# Sequence changes in a minibinder against a DUF1934 protein

The target was a DUF1934 domain-containing protein from Bacillota.

Target sequence: MPNKQKISVLIELYTTIDDDGQKESYKSKQTGVLYKKGNIDVLTFEEVAEDASVVKNLVTIQPDKVSLKRSGNLSMNQQFHVNKATENVLKHPYGNLHMETFTTAIVYEPLTPARNGSLQIVYDVKLNGQQVRQQKIDLIMKEVDMA

Starting binder sequence: MEFSIESLKKIVKAVDSMVPVEINIFITLLRSLIDSADEEEKKELKKLEKLLRKILRKKQEKQEKQ

The predicted pose of the binder on its target:
């Protein structure tokens, strides 16, 4: 039965930071699960650090906003809402970091049998009342056939 | 609770427990702190930033070899 609303995916995640015209990026790959229910898509995946500790990610995709929850040795909940400022807090054993995020674009192309899914988020991060830099998240989802 | 230079040093020493996105968050924090730091603090913060960027690049190179 195709489209059981639970899809195994290969995730390619690209993060780009623009530092005064000098762009830096990094890439990661992992497997995850995409759940589709109504107008909400939920993506879950885990990242593993070199010491084998695990970071769990939950991405909730709605028409005008995306939520990214990250948990492990630290926790963070990022809210991305197009053309709005949102407040996010990173909680770490050694301290907390308050961030203000202003999202300028969210582009989502849902995964289908015929084509990969993609999510792009462009936003500015302000720390301690200072404009820091524009950041971009690019996420590609490829269906994995478990036949 | 806010991050001190001492706690940032501890975080950098424990970088093997961090995934790349977390390293990037702390690089961003360090850049923000550098902008408002005095000259003595700025030198220490820049060393931590440079070390984290070096580690992040090494992790990317390791992934590309695989």
């Amino acid at each position: 039965m195709p489209n059981k609303q639970k899809i195994s995916v290969l995730i390619e995640l690209y993060t780009t930071i623009d530092d005064d015209g000098q762009k830096e990026s990094y890439k990661s790959k992992q497997t995850g699960v995409l759940y589709k229910k109504g107008n909400i898509d939920v993506l879950t995946f885990e990242e593993v650090a070199e010491d084998a500790s695990v970071v769990k990610n939950l991405v909730t995709i709605q028409p005008d906003k995306v939520s990214l929850k990250r948990s492990g040795n630290l926790s963070m909940n990022q809210q991305f809402h197009v053309n709005k400022a949102t407040e996010n807090v990173l909680k770490h054993p050694y301290g907390n970091l308050h961030m203000e995020t202003f999202t300028t674009a969210i582009v989502y192309e849902p995964l289908t049998p015929a084509r990969n899914g993609s999510l792009q988020i462009v936003y500015d991060v302000k720390l301690n009342g200072q404009q820091v830099r524009q950041q971009k998240i690019d996420l590609i989802m490829k269906e994995v056939d478990m036949a | 609770m806010e991050f001190s230079i001492e706690s940032l040093k501890k975080i950098v020493k424990a970088v093997d427990s961090m995934v790349p996105v977390e390293i990037n968050i702390f690089i961003t924090l360090l850049r923000s702190l550098i902008d408002s730091a005095d000259e003595e603090e700025k030198k220490e913060l820049k060393k931590l930033e440079k070390l984290l960027r070096k580690i992040l690049r090494k992790k990317q190179e390791k992934q590309e070899k695989q």

All structures and effects on binding were inferred by computation rather than measured.

1. With leucine in place of Val19, lysine in place of Arg31, methionine in place of Leu33 and histidine in place of Arg57, the binder was expected to bind more tightly. Leu19, in the loop after helix 1, kept valine's contacts with target Glu47, Ala49 and Val55, perhaps filling that patch better. Lys31 preserved a salt bridge to target Asp19, while positions 33 and 57 made no lasting contact. This variant became the running best.

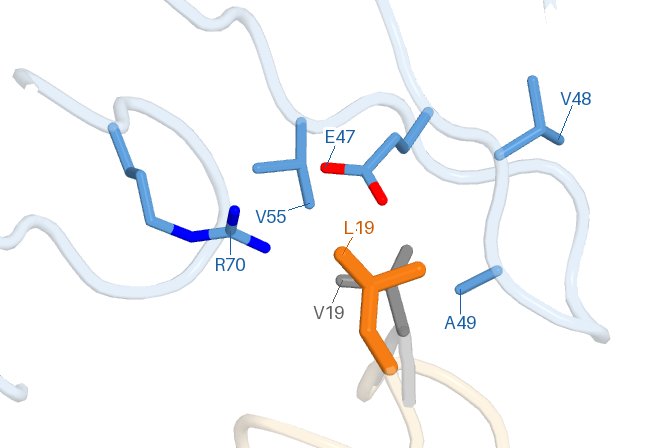
Leucine in place of Val19 near target Glu47, Ala49 and Val55, with the old side chain gray, the new one orange and target residues blue. Here and below, any dashes link polar atoms that lie close in one sampled model; the text counts only contacts that most of the models share.

2. Versus the running best, the variant with histidine in place of Glu2, serine in place of Phe3, glutamine in place of Ser32 and valine in place of Leu56 was probably the weaker binder. In the N-terminal loop, Phe3 had covered target His92 and Tyr94 through Leu97, whereas the small, polar serine only grazed Asn96. Val56 also withdrew from target Tyr26, so lost hydrophobic packing was a likely cause.

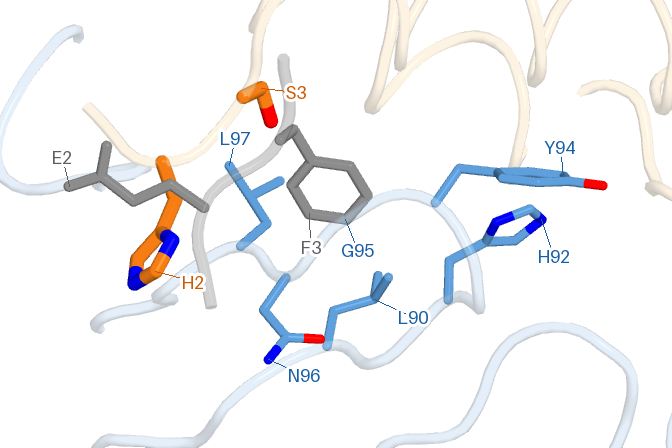
Serine in place of Phe3 and histidine in place of Glu2, near target His92 and Tyr94 through Leu97.

3. With alanine in place of Ser7, methionine in place of both Ile11 and Leu19, and asparagine in place of Glu22, the binder gripped the modelled target far worse. Met19 left leucine's patch for target Arg70, and Met11, in helix 1, lost target Tyr94. The backbone hydrogen bonds from binder Asp16 to target Glu50 and Asp51 also disappeared, suggesting that the neighboring loop had been unseated.

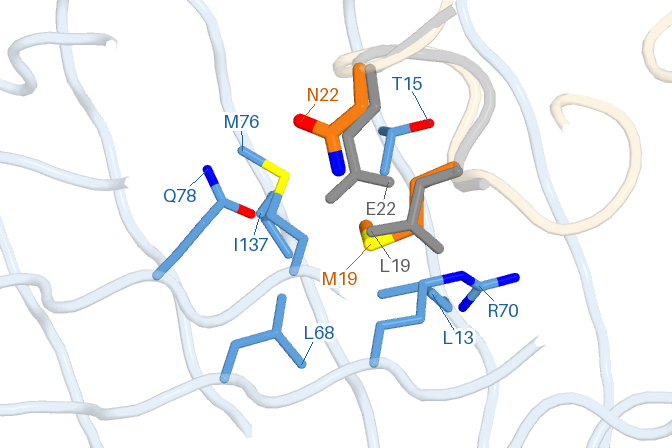
Methionine in place of Leu19 and asparagine in place of Glu22, near target Arg70 and Met76, with the old binder laid onto the new pose.

4. Against the running best, the variant with isoleucine in place of Glu2, glutamine in place of Phe3 and asparagine in place of Ser17 lost heavily on predicted affinity. Asn17, ending helix 1, gained hydrogen bonds to target Ser53 and Arg70, and Ile2 reached target Gly95. Gln3, however, retained none of the aromatic ring's packing, which probably outweighed those gains.

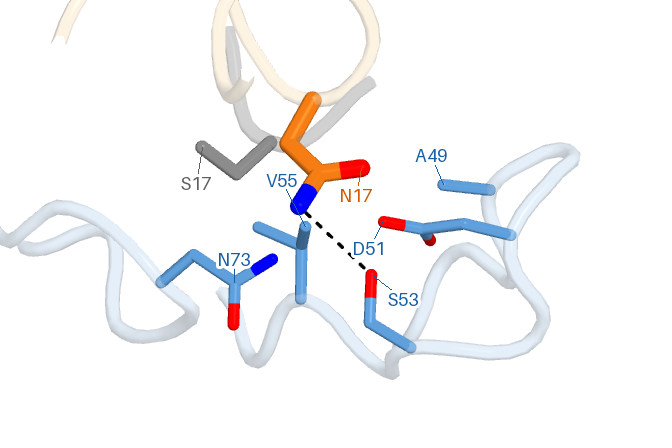
Asparagine in place of Ser17 near target Ser53 and Val55, with the old binder laid onto the new pose.

5. The binder received isoleucine in place of Ser17 and glutamate in place of Val21, and the predicted outcome for binding was a decline. Glu21, in helix 2, traded packing against target Thr15 and Tyr26 for a hydrogen bond to Tyr123, possibly a costly place to bury a charge. Ile17 settled against target Asp51 and Asn73, but neighboring Asp16 lost its backbone hydrogen bonds.

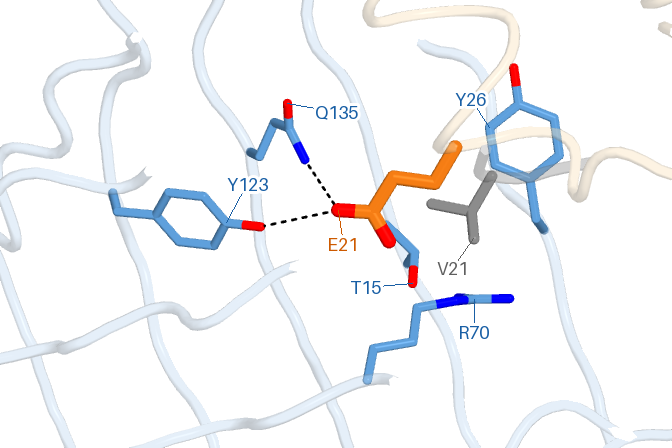
Glutamate in place of Val21 near target Thr15, Tyr26 and Tyr123.

6. Histidine in place of Asp16, valine in place of Met18, phenylalanine in place of Glu22 and arginine in place of Lys31 were together computed to be negative for binding. Phe22, in helix 2, extended glutamate's contact with target Leu74 to Arg70, Met76 and Leu90. His16 lost the backbone bonds, however, and Arg31 paired with target Asp20 instead of Asp19. The extra packing apparently did not compensate.

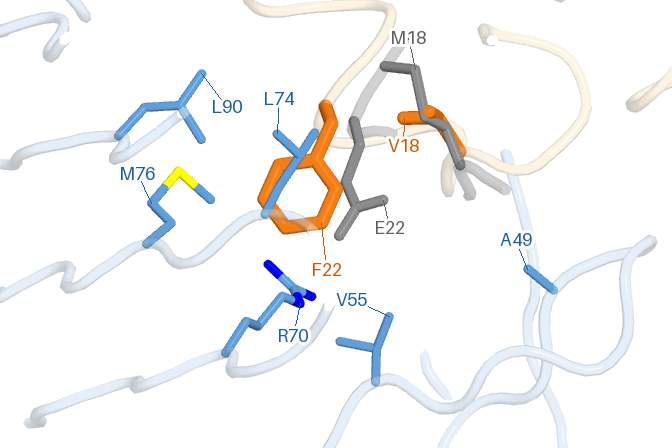
Phenylalanine in place of Glu22 and valine in place of Met18, near target Arg70, Leu74, Met76 and Leu90.

7. With methionine in place of Phe3, proline in place of Leu19, asparagine in place of Ile25 and leucine in place of Phe26, the binder was expected to bind less tightly. Its pose shifted, and Met3 lost target His92 and Tyr94 while Pro19 left leucine's patch. In helix 2, Asn25 and Leu26 gave up packing on target Met76, Leu74 and Leu90. New hydrogen bonds from Asn25 to target Arg133 and Gln135 seemed a poor substitute.

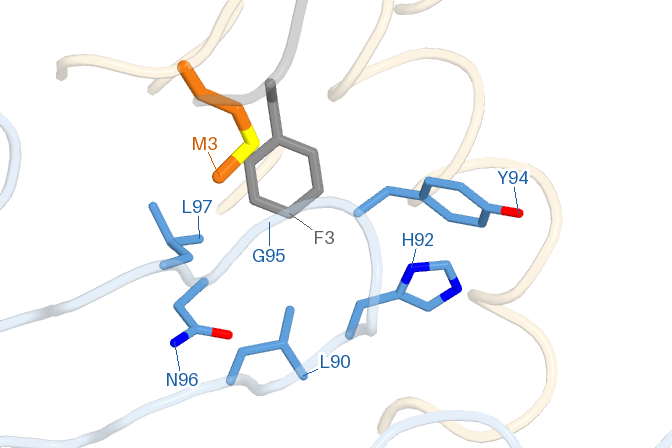
Methionine in place of Phe3 near target His92 and Tyr94 through Leu97.

8. Versus the running best, the variant with alanine in place of Phe3, histidine in place of Asp16, tyrosine in place of Leu19 and leucine in place of Ile25 was probably a much weaker binder. It could not be placed reliably on the target, so its contacts offered no explanation. All four original residues had held the target, and disturbing them together may have left too little support.

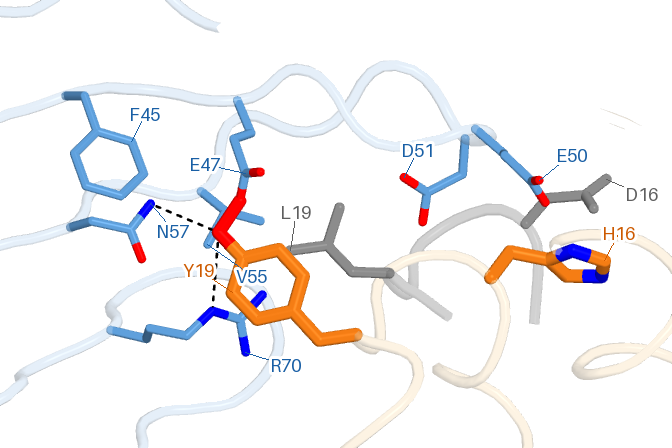
Tyrosine in place of Leu19 and histidine in place of Asp16, with target Glu47, Glu50, Asp51 and Val55.

9. With tryptophan in place of Leu19, phenylalanine in place of Glu22 and aspartate in place of Thr28, the predicted grip was far worse. The pose was again uncertain. Two bulky rings may have crowded the interface, and the change in helix 2 removed a threonine that had touched target Leu127 and hydrogen-bonded to Arg133.

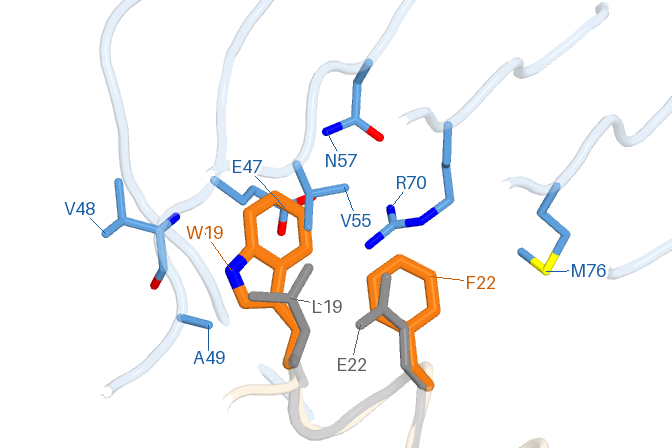
Tryptophan in place of Leu19 and phenylalanine in place of Glu22, laid onto the earlier pose near target Val55, Arg70 and Met76.

10. Against the running best, the variant with aspartate in place of Ser7, tyrosine in place of Leu19 and proline in place of Lys62 lost on predicted affinity. Asp7 still touched target Tyr94, but Tyr19 moved to target Arg70 and binder Asp16 lost its backbone bonds, suggesting that the ring fitted leucine's patch poorly. Pro62 removed a salt bridge to target Glu50 and may have disturbed helix 3.

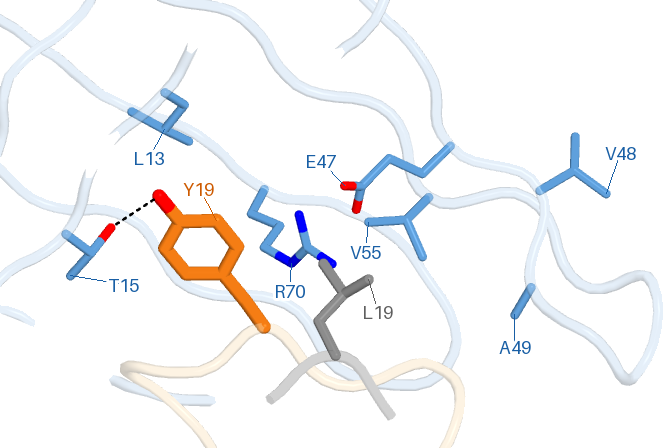
Tyrosine in place of Leu19 near target Glu47, Ala49, Val55 and Arg70.

11. The binder received tryptophan in place of Phe3 and lysine in place of Arg53, and predicted binding was essentially unchanged. Trp3 kept most of phenylalanine's contacts, losing target Leu97 but hydrogen-bonding to the backbone of Asn96, so another aromatic ring appeared to be tolerated. Lys53, in helix 3, avoided arginine's close approach to target Arg133. The running best was retained.

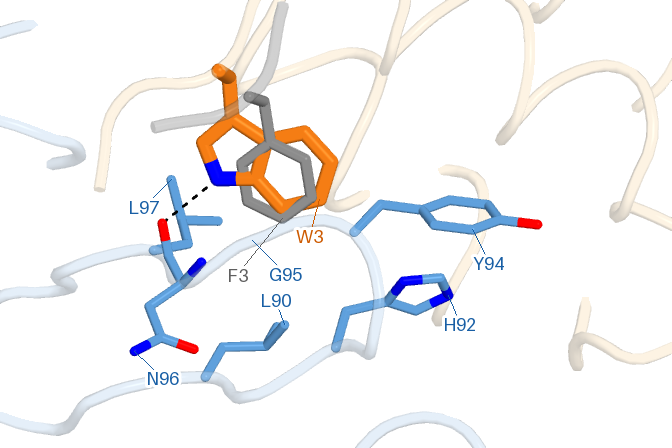
Tryptophan in place of Phe3 near target His92 and Tyr94 through Leu97.

12. Tryptophan in place of Met1 and serine in place of Gln60 were together computed to be negative for binding. The backbone hydrogen bond from position 1 to target Asn96 was lost, although binder Glu2 formed a bond there. Ser60, in helix 3, kept glutamine's contacts with target Ser25 and Tyr26 and added Glu24, while binder Asn24 lost its hold on Tyr26. These mixed effects left the cause unclear.

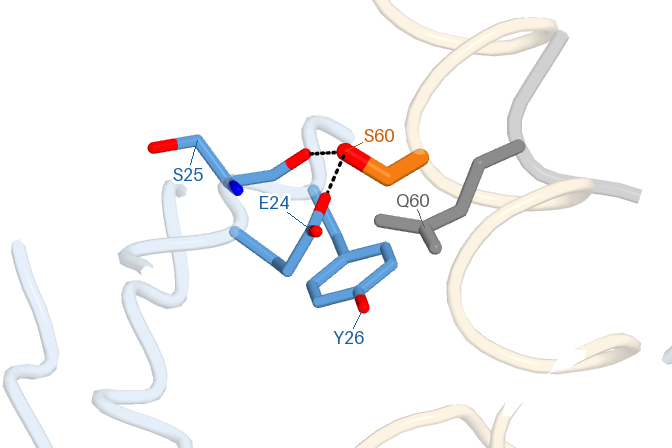
Serine in place of Gln60 near target Glu24, Ser25 and Tyr26.

13. With glutamine in place of Thr28 and arginine in place of Lys59, the binder was expected to bind more tightly. The longer Gln28 still lay against target Arg133 but directed its hydrogen bond to target Asp19 instead. Arg59, in helix 3, packed against target Glu50 without lysine's salt bridge, and binder Asp16 no longer held its charge close to Glu50, possibly easing repulsion. Both changes entered the running best.

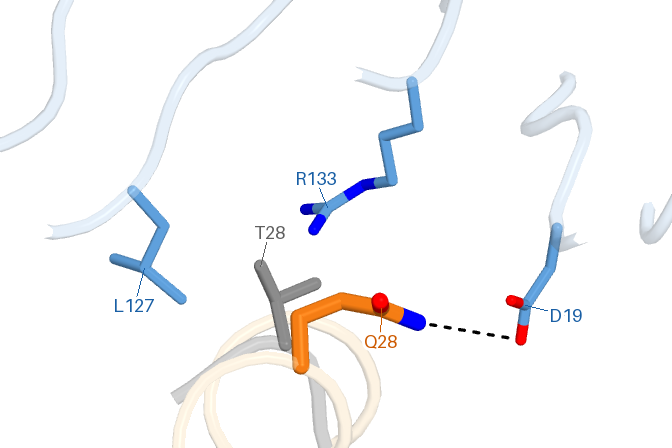
Glutamine in place of Thr28 near target Asp19, Leu127 and Arg133.

14. Versus the running best, the variant with lysine in place of Asp16 and methionine in place of Glu22 was probably a much weaker binder. Lys16 kept the backbone bonds and offered a complementary charge to target Glu50 and Asp51, while Met22 added contact with target Arg70. These local contacts did not explain the result, although binder Phe3 lost target His92 and Tyr94, and Leu19 lost Ala49.

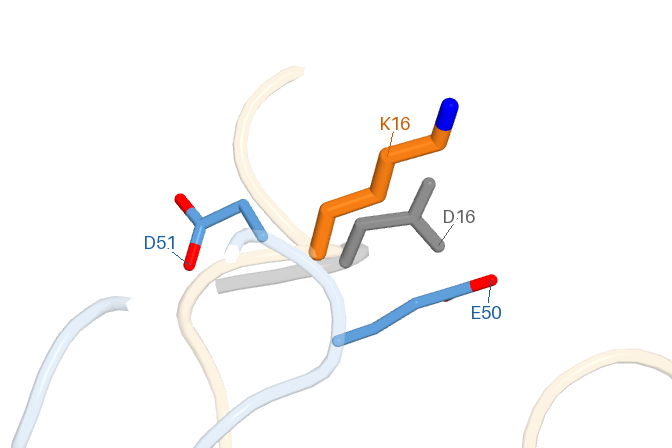
Lysine in place of Asp16 near target Glu50 and Asp51.

15. With phenylalanine in place of Ser7 and alanine in place of Pro20, the binder gripped the modelled target worse. Ala20, at the start of helix 2, still touched target Tyr26. Phe7, in helix 1, reached target His92 as well as Tyr94, but binder Phe3 and Ile11 both lost Tyr94. The added ring may have displaced its neighbors.

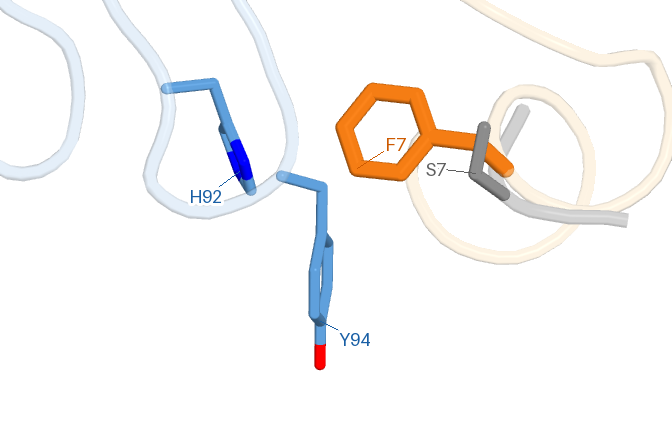
Phenylalanine in place of Ser7 near target His92 and Tyr94.

16. Against the running best, the variant with valine in place of Ile11, aspartate in place of Ser32 and arginine in place of Lys58 won on predicted affinity. Where serine had only brushed the target, Asp32, in helix 2, packed against Gln130 and formed a salt bridge with Arg133, a plausible source of the gain. Val11 kept target His92 and Tyr94, Arg58 made no lasting contact, and binder Ser17 gained a hydrogen bond to target Asn73. This variant became the running best.

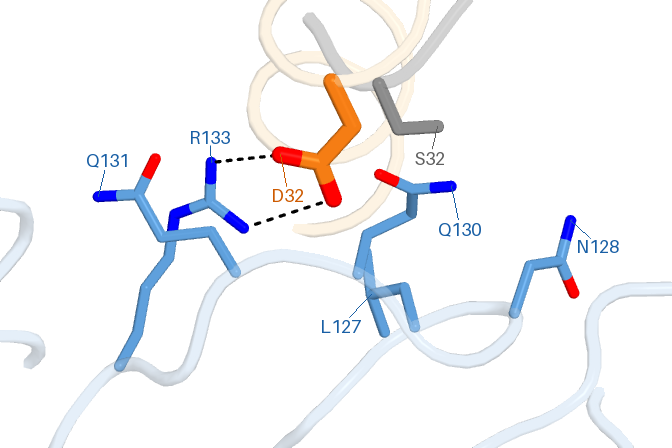
Aspartate in place of Ser32 near target Gln130 and Arg133.

17. The binder received proline in place of Lys10, leucine in place of Ile23, tyrosine in place of Leu45 and alanine in place of Arg59, and the predicted outcome was a steep decline in binding. Pro10 still touched target Tyr94 but may have distorted helix 1, since binder Phe3 and Ser7 both lost that contact. Ala59 scarcely reached target Glu50, and positions 23 and 45 stayed outside the interface.

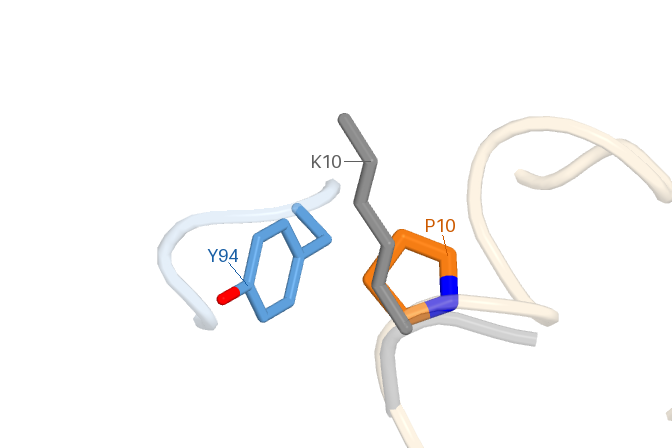
Proline in place of Lys10 near target Tyr94.

The best design was variant 16, which combined the changes of variants 1, 13 and 16. It had a confidently modelled interface and was predicted to bind far better than the starting binder.

Final binder sequence: MEFSIESLKKVVKAVDSMLPVEINIFIQLLKDMIDSADEEEKKELKKLEKLLRKILHRRQEKQEKQ

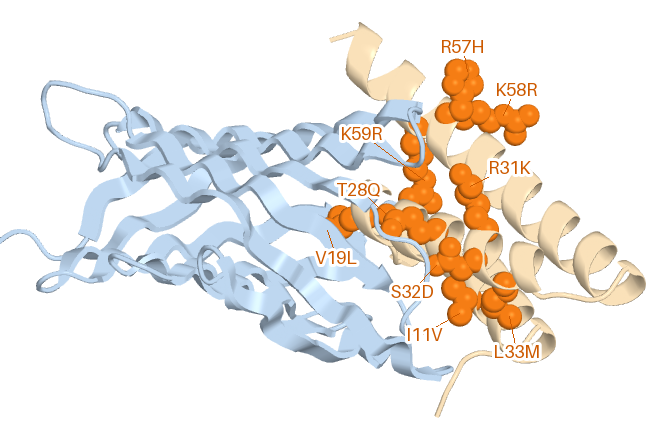
The final complex, with the target pale blue, the binder pale orange and side chains differing from the start as orange spheres.

No change was tested alone, so preferences at single positions remained inferences. The predictions favored an aromatic residue at binder position 3, covering target His92 and Tyr94 through Leu97, supported by a small residue at 7 and valine or isoleucine at 11. They favored a branched aliphatic residue at 19, against target Glu47, Ala49 and Val55, with Asp16 bonding through its backbone to target Glu50 and Asp51.

In helix 2, the favored designs kept hydrophobic Val21 against target Thr15 and Tyr26, and Ile25 and Phe26 around target Leu90. Polar residues supplied the complementary charges and hydrogen bonds: Glu22 paired with target Arg70, Lys31 with Asp19 and Asp32 with Arg133, while Asn24 bonded to Tyr26. Gln28 lay against target Arg133, and helix 3 held target Tyr26 through Leu56 and Gln60, and Glu50 through Arg59.

The predictions disfavored variants with a non-aromatic residue at 3, a large ring at 7 or 19, methionine or proline at 19, a replacement for Asp16 or Glu22, or a new proline within a helix. Added contacts generally did not rescue variants that had lost existing ones.